Designing a nanobody against a barstar domain protein

The target was a barstar (barnase inhibitor) domain-containing protein from Gallionellaceae. Its site was mostly helical, with an acidic stretch beside a hydrophobic patch. The binder was a 113-residue nanobody, numbered here sequentially, like the target. Every structure and outcome below was computed, and none was measured in a laboratory.

Target sequence: MSGLCARLMKVSEAGVYRLNCSLDDLLNSADVNGFAVFEAKLPQGATKGEVLAELARVIKAPDWFGSNWDALIDSLCDLSWRPAPGYILLLSGDAPAKEELHEIFEAVVIFWKTQGRPFWIFYI

Starting nanobody: EVQLVESGGGVVQPGGSLRLSCVASRITDSSRLMAWYRQTPGNQRDWLATITRRGRPQYADSVKGRFTVSRDNAKNTVYLQMNSLRPEDTALYYCRDIVRNYWGQGTLVTVSS

Backbone model:
């Protein structure tokens, strides 16, 4: 097992990062560990609505998703419809409201740490 | 900056109930993610429950079915209803604003047989 595989399992190291290694290596390590991987691709100049729609799409948000930041955090702190020992969210493209989105992502990481499961967010 | 004040702690017999409150002093918005923890002397704080702004809760297995977290966003208040209390629930109880990583001062709960 590569060092990346072992690092992904470390709950304390999970967080929000810029990916600085091979995406293929990451995806292989995620597969080996049984992680759920969500790949969100944002268009240039994406609106808040487009960010929410893309994230809802990639996590297969349930019918009660209300297309707002509060609904996003509800969904990301639930994921009962996609159980996994750990999670990876990959984000490419341009997101508006970077400060608010980052605060939400940090809160989601902290929530999953309380559950003993790593949630990794990588900007690619 | 958020200031959190817990209240409602006290002494209660086994099998009894208490309702804890956590009031946030922010006037512009309520926290997106709040949690309750407890701590006994010499130990780390144990997570008990989390609640999102929309009211979706999660619970630790040790309290599921006995404790209920809820919130009133108009009052910037989060509650922990504790039922069927046991001596091992004796602890200092804290609320936490997870988004801003701020802790309250704690409220003591004593369950004495």
């Amino acid at each position: 097992m590569s060092g990346l595989c072992a690092r992904l399992m470390k709950v304390s190291e999970a967080g929000v990062y810029r990916l600085n290694c091979s995406l293929d290596d990451l995806l292989n390590s995620a597969d080996v560990n049984g992680f759920a991987v969500f790949e969100a691709k944002l268009p240039q100049g994406a609106t808040k609505g487009e960010v929410l729609a893309e994230l809802a799409r990639v996590i297969k948000a349930p019918d009660w998703f209300g297309s707002n930041w509060d609904a996003l955090i509800d969904s990301l702190c639930d994921l009962s419809w996609r159980p996994a020992p750990g999670y990876i969210l990959l984000l490419s493209g341009d997101a508006p409201a970077k400060e608010e989105l980052h605060e939400i992502f940090e809160a989601v990481v902290i929530f999953w740490k309380t559950q003993g499961r790593p949630f990794w967010i990588f900007y690619i | 900056e958020v200031q959190l004040v817990e209240s409602g702690g006290g002494v209660v017999q086994p099998g009894g109930s208490l309702r804890l409150s956590c009031v946030a002093s922010r006037i512009t918005d309520s926290s997106r993610l709040m949690a309750w923890y407890r701590q006994t002397p010499g130990n780390q704080r144990d997570w008990l429950a989390t609640i999102t702004r929309r009211g979706r809760p999660q619970y630790a297995d040790s309290v599921k079915g006995r404790f209920t977290v809820s919130r009133d966003n108009a009052k910037n208040t989060v509650y922990l209803q504790m039922n069927s209390l046991r001596p091992e629930d004796t602890a200092l109880y804290y609320c936490r604003d997870i988004v801003r990583n701020y802790w309250g001062q704690g409220t003591l709960v004593t369950v004495s047989s």

At the start, the binder's CDR1 and CDR2 arginines formed salt bridges with target carboxylates, including D70, D74 and D78. Binder L33, T50, Q58 and I98 lay against the target's A107, I110 and F111, and framework W47 met target T114 and Q115. Each trial mutated the best design so far, called the reference.

Trial 1 made I98L in CDR3, and the variant was predicted to bind tighter than the reference. Isoleucine had touched the target's A107 and I110. Leucine kept I110, while the binder's neighboring V99 took over A107. Moving the side-chain branch outward may have let the loop settle better on this hydrophobic surface. I98L was carried forward.

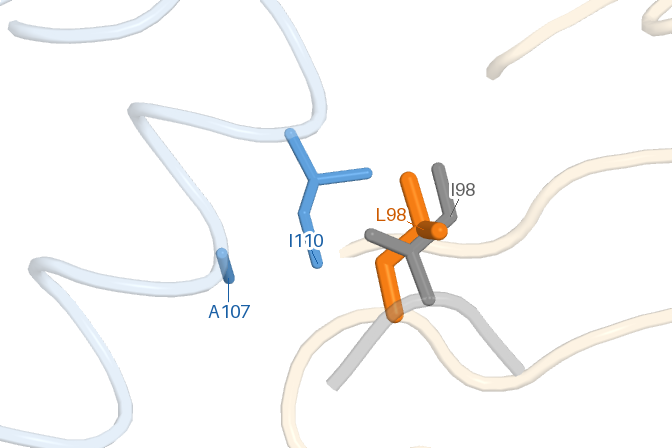
I98L beside target A107 and I110, with the old side chain in gray, the new one in orange and target residues in blue. The close-ups each come from a single predicted structure, whose polar contacts are dashed; only those that persist from model to model count as bonds in the text.

Trial 2 introduced T50V/T52P in CDR2, which made for a far worse predicted binder. T50 had rested against the target's F111, and T52 had hydrogen-bonded to target D74. The variant could not be placed with confidence. Both hydroxyls were gone, and proline restricts the backbone, but the loss could not be assigned to either mutation. Both were dropped.

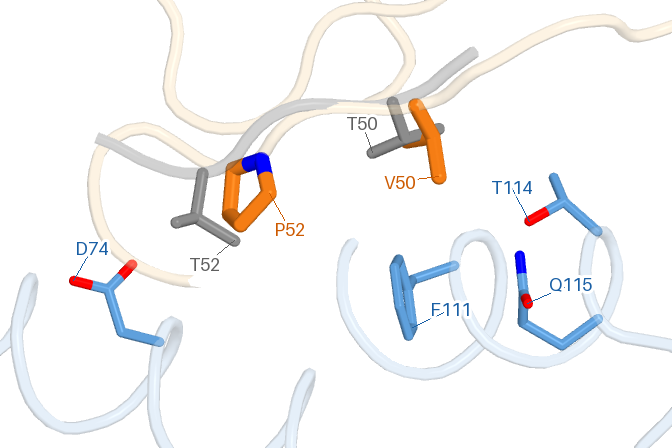
T50V/T52P with target D74, F111, T114 and Q115.

Trial 3 combined L33F in CDR1 with R56K in CDR2, and the prediction was a large impairment. L33 had nestled among the target's I73, A107 and F111, while R56 formed a salt bridge with target D78. No reliable binding arrangement emerged. Phenylalanine may have crowded the patch, or the shorter lysine may have paired less well with D78. Neither was kept.

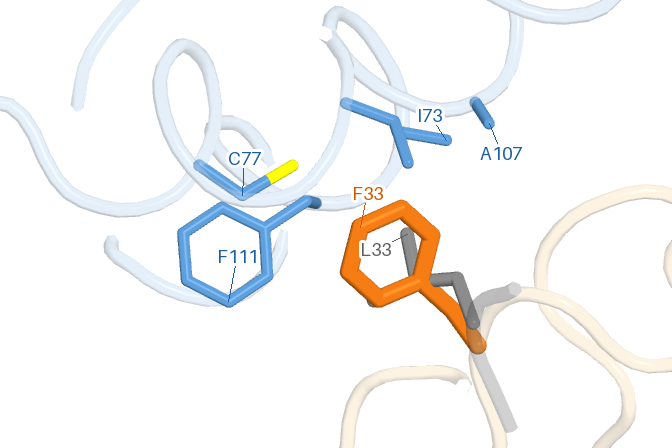
L33F among target I73, C77, A107 and F111.

In trial 4, once T50D was introduced, the modelled interaction weakened sharply. Threonine had sat against the target's F111, and the variant's position on the target was uncertain. A carboxylate is costly to bury beside a phenyl ring, which plausibly made it a poor fit here. T50 stayed.

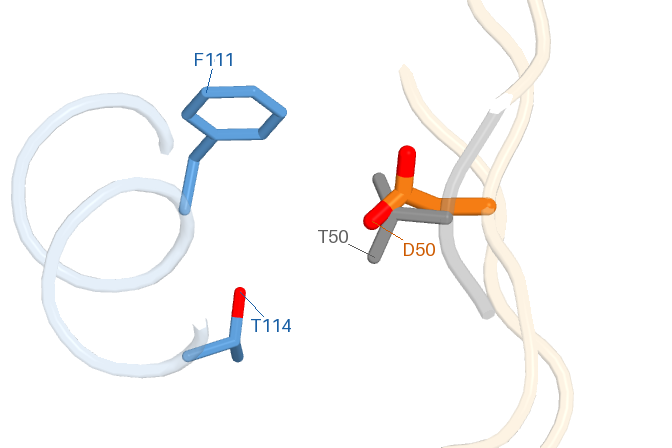
T50D near target F111 and T114.

After T50L in trial 5, the binder showed a loss in predicted affinity, though a smaller one than with aspartate. Again there was no dependable model of the complex. Leucine should suit the target's F111 chemically, so hydrophobicity alone was evidently not enough. The position may have needed threonine's compact shape, its hydroxyl or both, and T50 was retained.

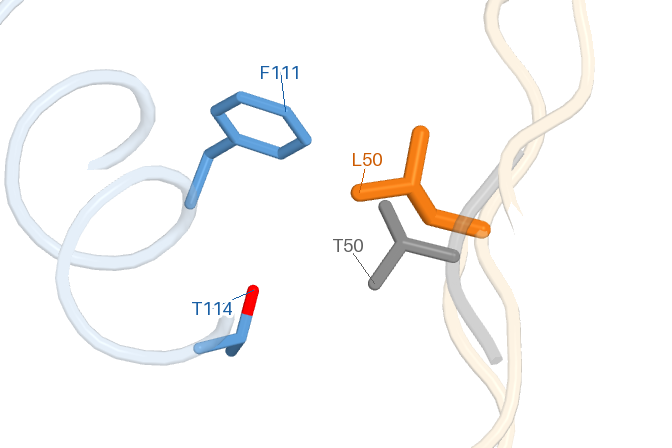
T50L near target F111 and T114.

Trial 6 made R53M/Q58V in CDR2, and this variant was expected to bind more tightly than the reference. Methionine gave up arginine's salt bridge with the target's D70 but still lay against it. Valine kept glutamine's contact with target F111, offering the ring a wholly nonpolar partner. Nearby, binder R54 reached target W64, and binder R56 gained a salt bridge to target D74 and a hydrogen bond to the backbone of target C77. Binder L33 lost target A107. The pair may have reseated the loop, and both mutations joined the reference.

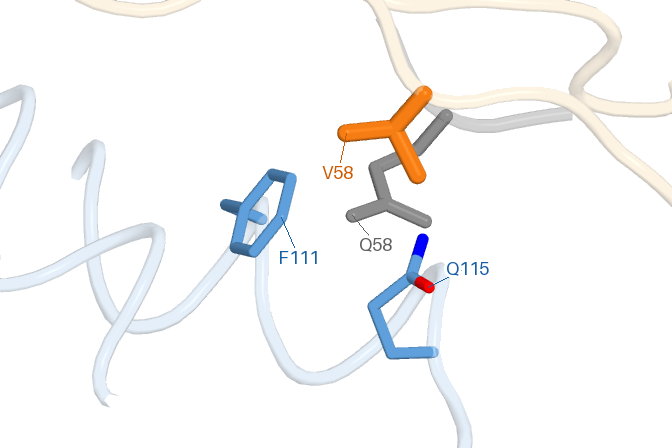
Q58V with target F111 and Q115.

Trial 7 tested R100K in CDR3, which made for a better binder in the prediction. Arginine had only grazed the target's E103, whereas lysine lay against it and formed a salt bridge. The charge was unchanged, so the gain probably came from how well the shorter side chain placed it. R100K was carried forward.

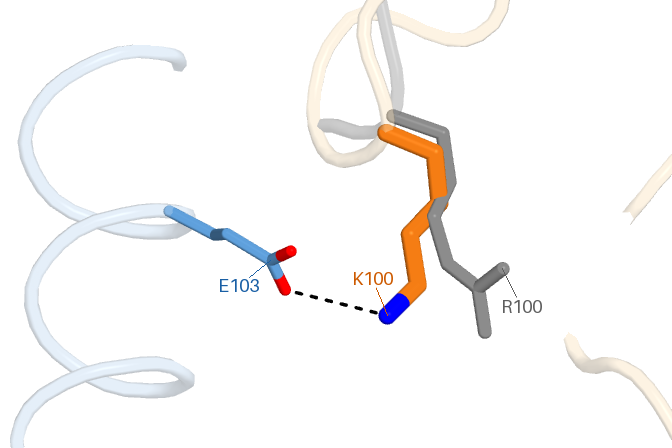
R100K beside target E103.

Trial 8 brought S31I/R32K into CDR1, a predicted improvement. Neither residue at binder position 31 made a lasting contact. R32 had touched the target's W69, D70 and I73 and paired with its D70 and E100, while lysine kept only the D70 salt bridge. Binder L33 lost target I73, and binder T52 lost its hold on target D74. However, binder M53 spread onto both I73 and D74, adding a backbone hydrogen bond to the latter. The smaller lysine may have made room for this, although the two mutations were never separated. Both were kept.

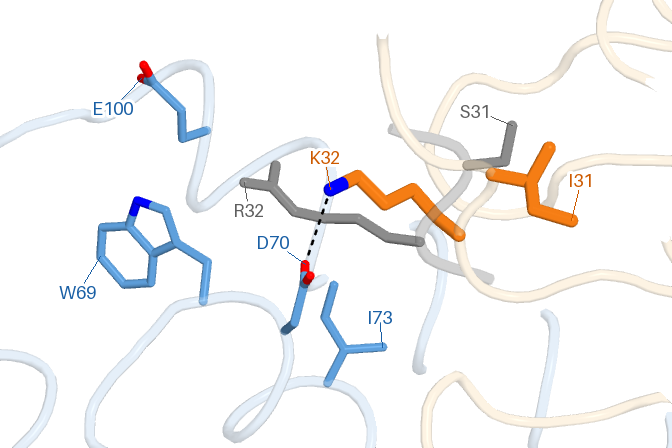
S31I/R32K with target W69, D70, I73 and E100.

In trial 9, once M53R/V58Q restored two starting residues, the computed interaction weakened greatly. Arginine regained the salt bridge with the target's D70 but lost methionine's contacts with I73 and D74, while glutamine still touched target F111. Binder R54 and R56 lost their hydrogen bonds to target D74 and C77, respectively, and binder R96 left target I110. Added contact between binder K100 and target E103 did not appear to compensate. The reference stood.

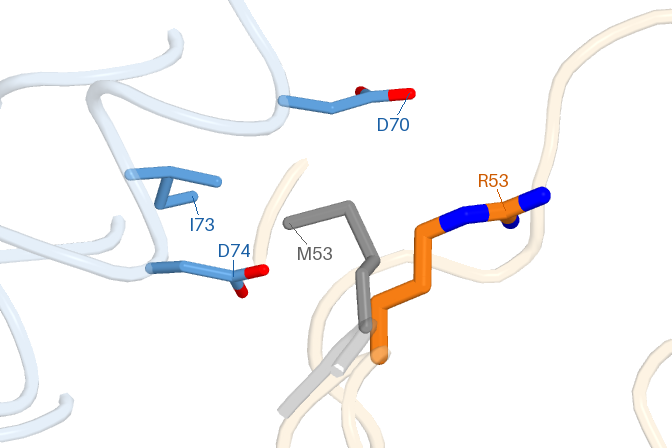
M53R with target D70, I73 and D74.

After M53R alone in trial 10, the binder showed lower predicted affinity than the reference. Arginine paired with the target's D70 and kept the backbone hydrogen bond to D74, but no longer packed against I73 or D74. The loss came despite new contacts from binder L33 to target I73 and C77, and from binder V58 to target Q115. Methionine's nonpolar packing thus seemed worth more than a salt bridge, and M53 stayed. The larger loss in trial 9 suggested that V58 helped too.

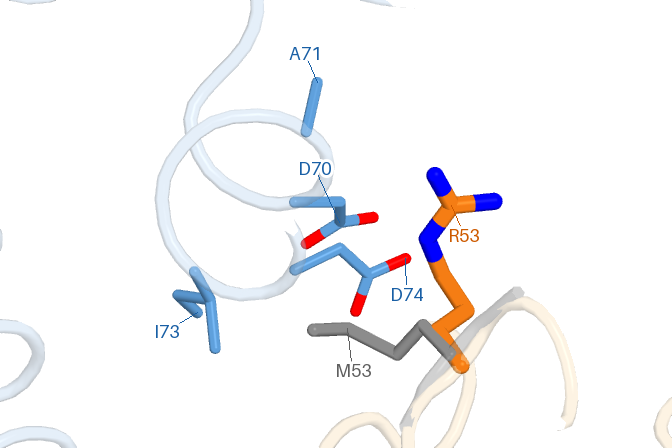
M53R alone, near target D70, A71, I73 and D74.

Trial 11 made L33I in CDR1, and the variant was predicted to bind more weakly than the reference. Leucine had by then only brushed the target's I73, C77, A107 and F111. Isoleucine pressed more firmly on I73 and C77, so the contacts did not readily explain the loss. L33 was kept.

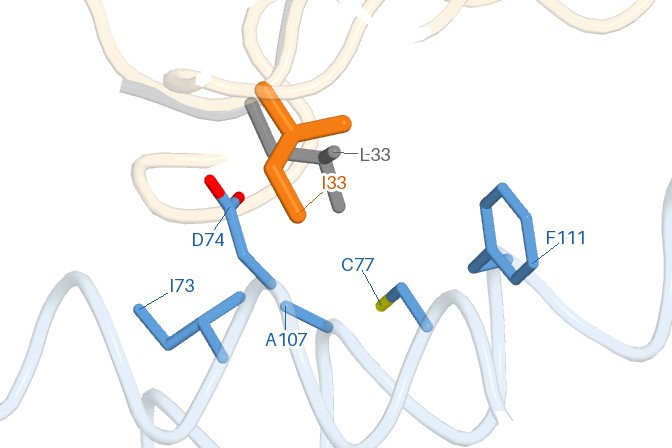
L33I among target I73, D74, C77, A107 and F111.

Trial 12 placed T52Y/M53Y in CDR2, making for a much worse predicted binder. T52 had been in only marginal contact with the target's D74, while M53 covered target D70, I73 and D74. How the variant would sit was unclear. Adjacent aromatic rings may have been too bulky so close to the helix, though neither was tested alone. Both were discarded.

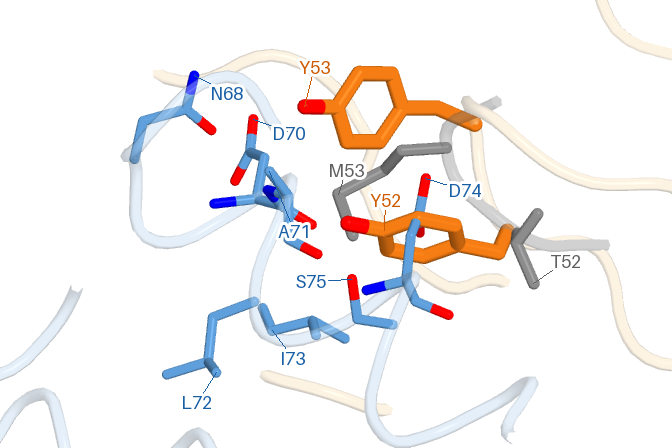
T52Y/M53Y laid onto the earlier design's pose, along target residues including D70, I73 and D74.

Trial 13 paired R54Y in CDR2 with R96N in CDR3, and the computed result was a severe impairment. Tyrosine touched the target's A71 and D74 but lacked arginine's contact with W64 and its backbone hydrogen bond to D74. Asparagine lost R96's contact with target I110. Binder T52 regained target D74 and binder L33 regained target I73, while binder M53 stopped packing against either. Removing positive charge beside an acidic site may also have hurt. Neither mutation was adopted.

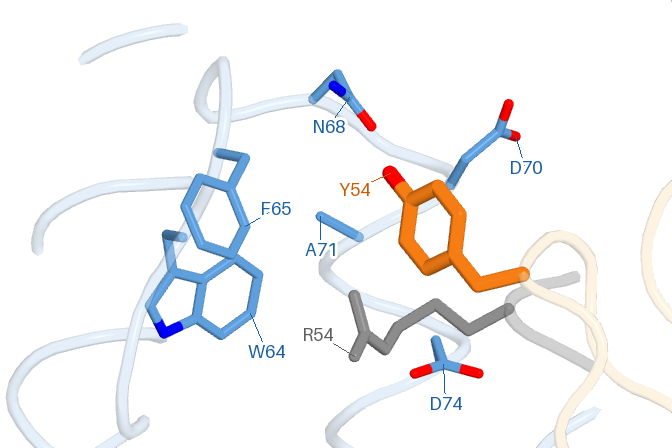
R54Y with nearby target residues, including W64, A71 and D74.

In trial 14, once R54I was introduced, the predicted interaction weakened. Isoleucine still touched the target's D74 but, like tyrosine, lost W64 and the backbone hydrogen bond. Binder M53 also stopped packing on D74, and binder R56 lost its salt bridge with target D78. Arginine's long, charged side chain suits a tryptophan beside an aspartate, and it may have steadied the surrounding loop. R54 remained.

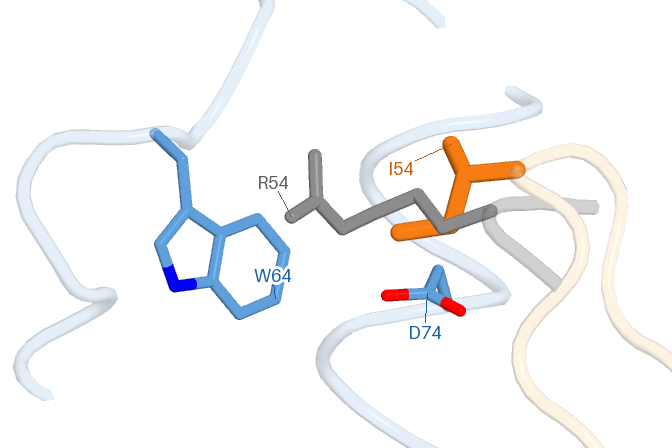
R54I with target W64 and D74.

After K32F/R56Y in trial 15, spanning CDR1 and CDR2, the binder showed a large loss in expected affinity. K32 had paired with the target's D70, and R56 had paired with target D78 while hydrogen-bonding to the backbone of C77. No trustworthy placement was found for the variant. Neither aromatic residue can form a salt bridge, a likely cause, although their separate effects were unknown. Both were rejected.

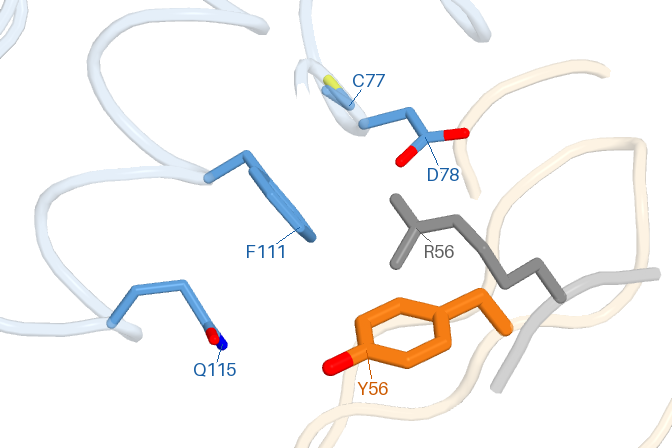
R56Y near target C77, D78, F111 and Q115.

Trial 16 made P57T in CDR2, and the variant and the reference were predicted to bind about equally. Neither proline nor threonine touched the target consistently, and the loop apparently did not depend on proline's rigidity. The reference was left unchanged.

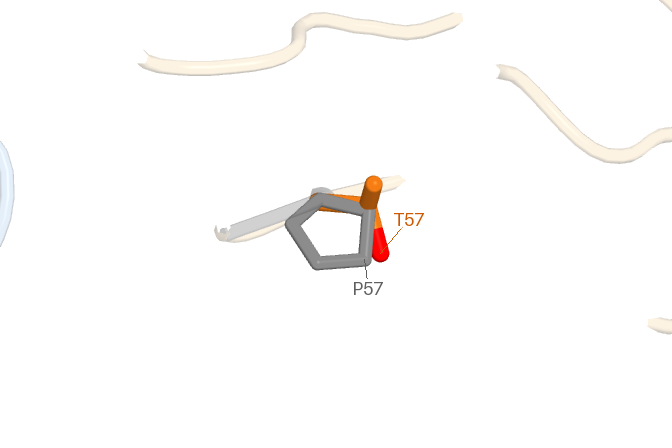
P57T, with no target residue close enough to be drawn.

The best design was therefore the one from trial 8, carrying S31I/R32K/R53M/Q58V/I98L/R100K. It was predicted to bind far better than the starting nanobody, and its interface was modelled with confidence.

Final nanobody: EVQLVESGGGVVQPGGSLRLSCVASRITDSIKLMAWYRQTPGNQRDWLATITMRGRPVYADSVKGRFTVSRDNAKNTVYLQMNSLRPEDTALYYCRDLVKNYWGQGTLVTVSS

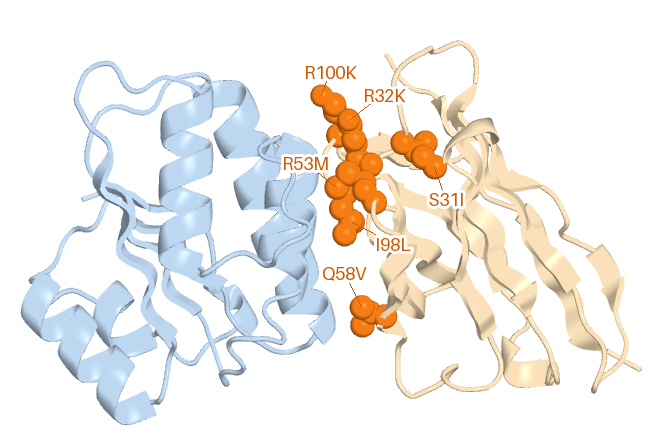
The final complex, with the target in pale blue, the binder in pale orange and side chains that differ from the start as orange spheres.

Overall, the predictions favored well-placed positive side chains facing the target's acids: binder K32 at D70, R54 between W64 and D74, R56 at C77 and D78, and K100 at E103. Between these, they preferred flexible, nonpolar methionine at binder position 53, reaching target I73, over another arginine. On the hydrophobic patch, they favored modest side chains: binder T50 and V58 against target F111, L98 against I110 and V99 against I73 and A107. Binder R96 and W47 added contacts with target I110 and T114, respectively.

The predictions argued against aspartate or leucine at binder position 50, and against isoleucine at 33 or 54. Every variant that added an aromatic ring to CDR1 or CDR2 also fared much worse, as did those with proline at 52 or lysine at 56, though each carried a second mutation.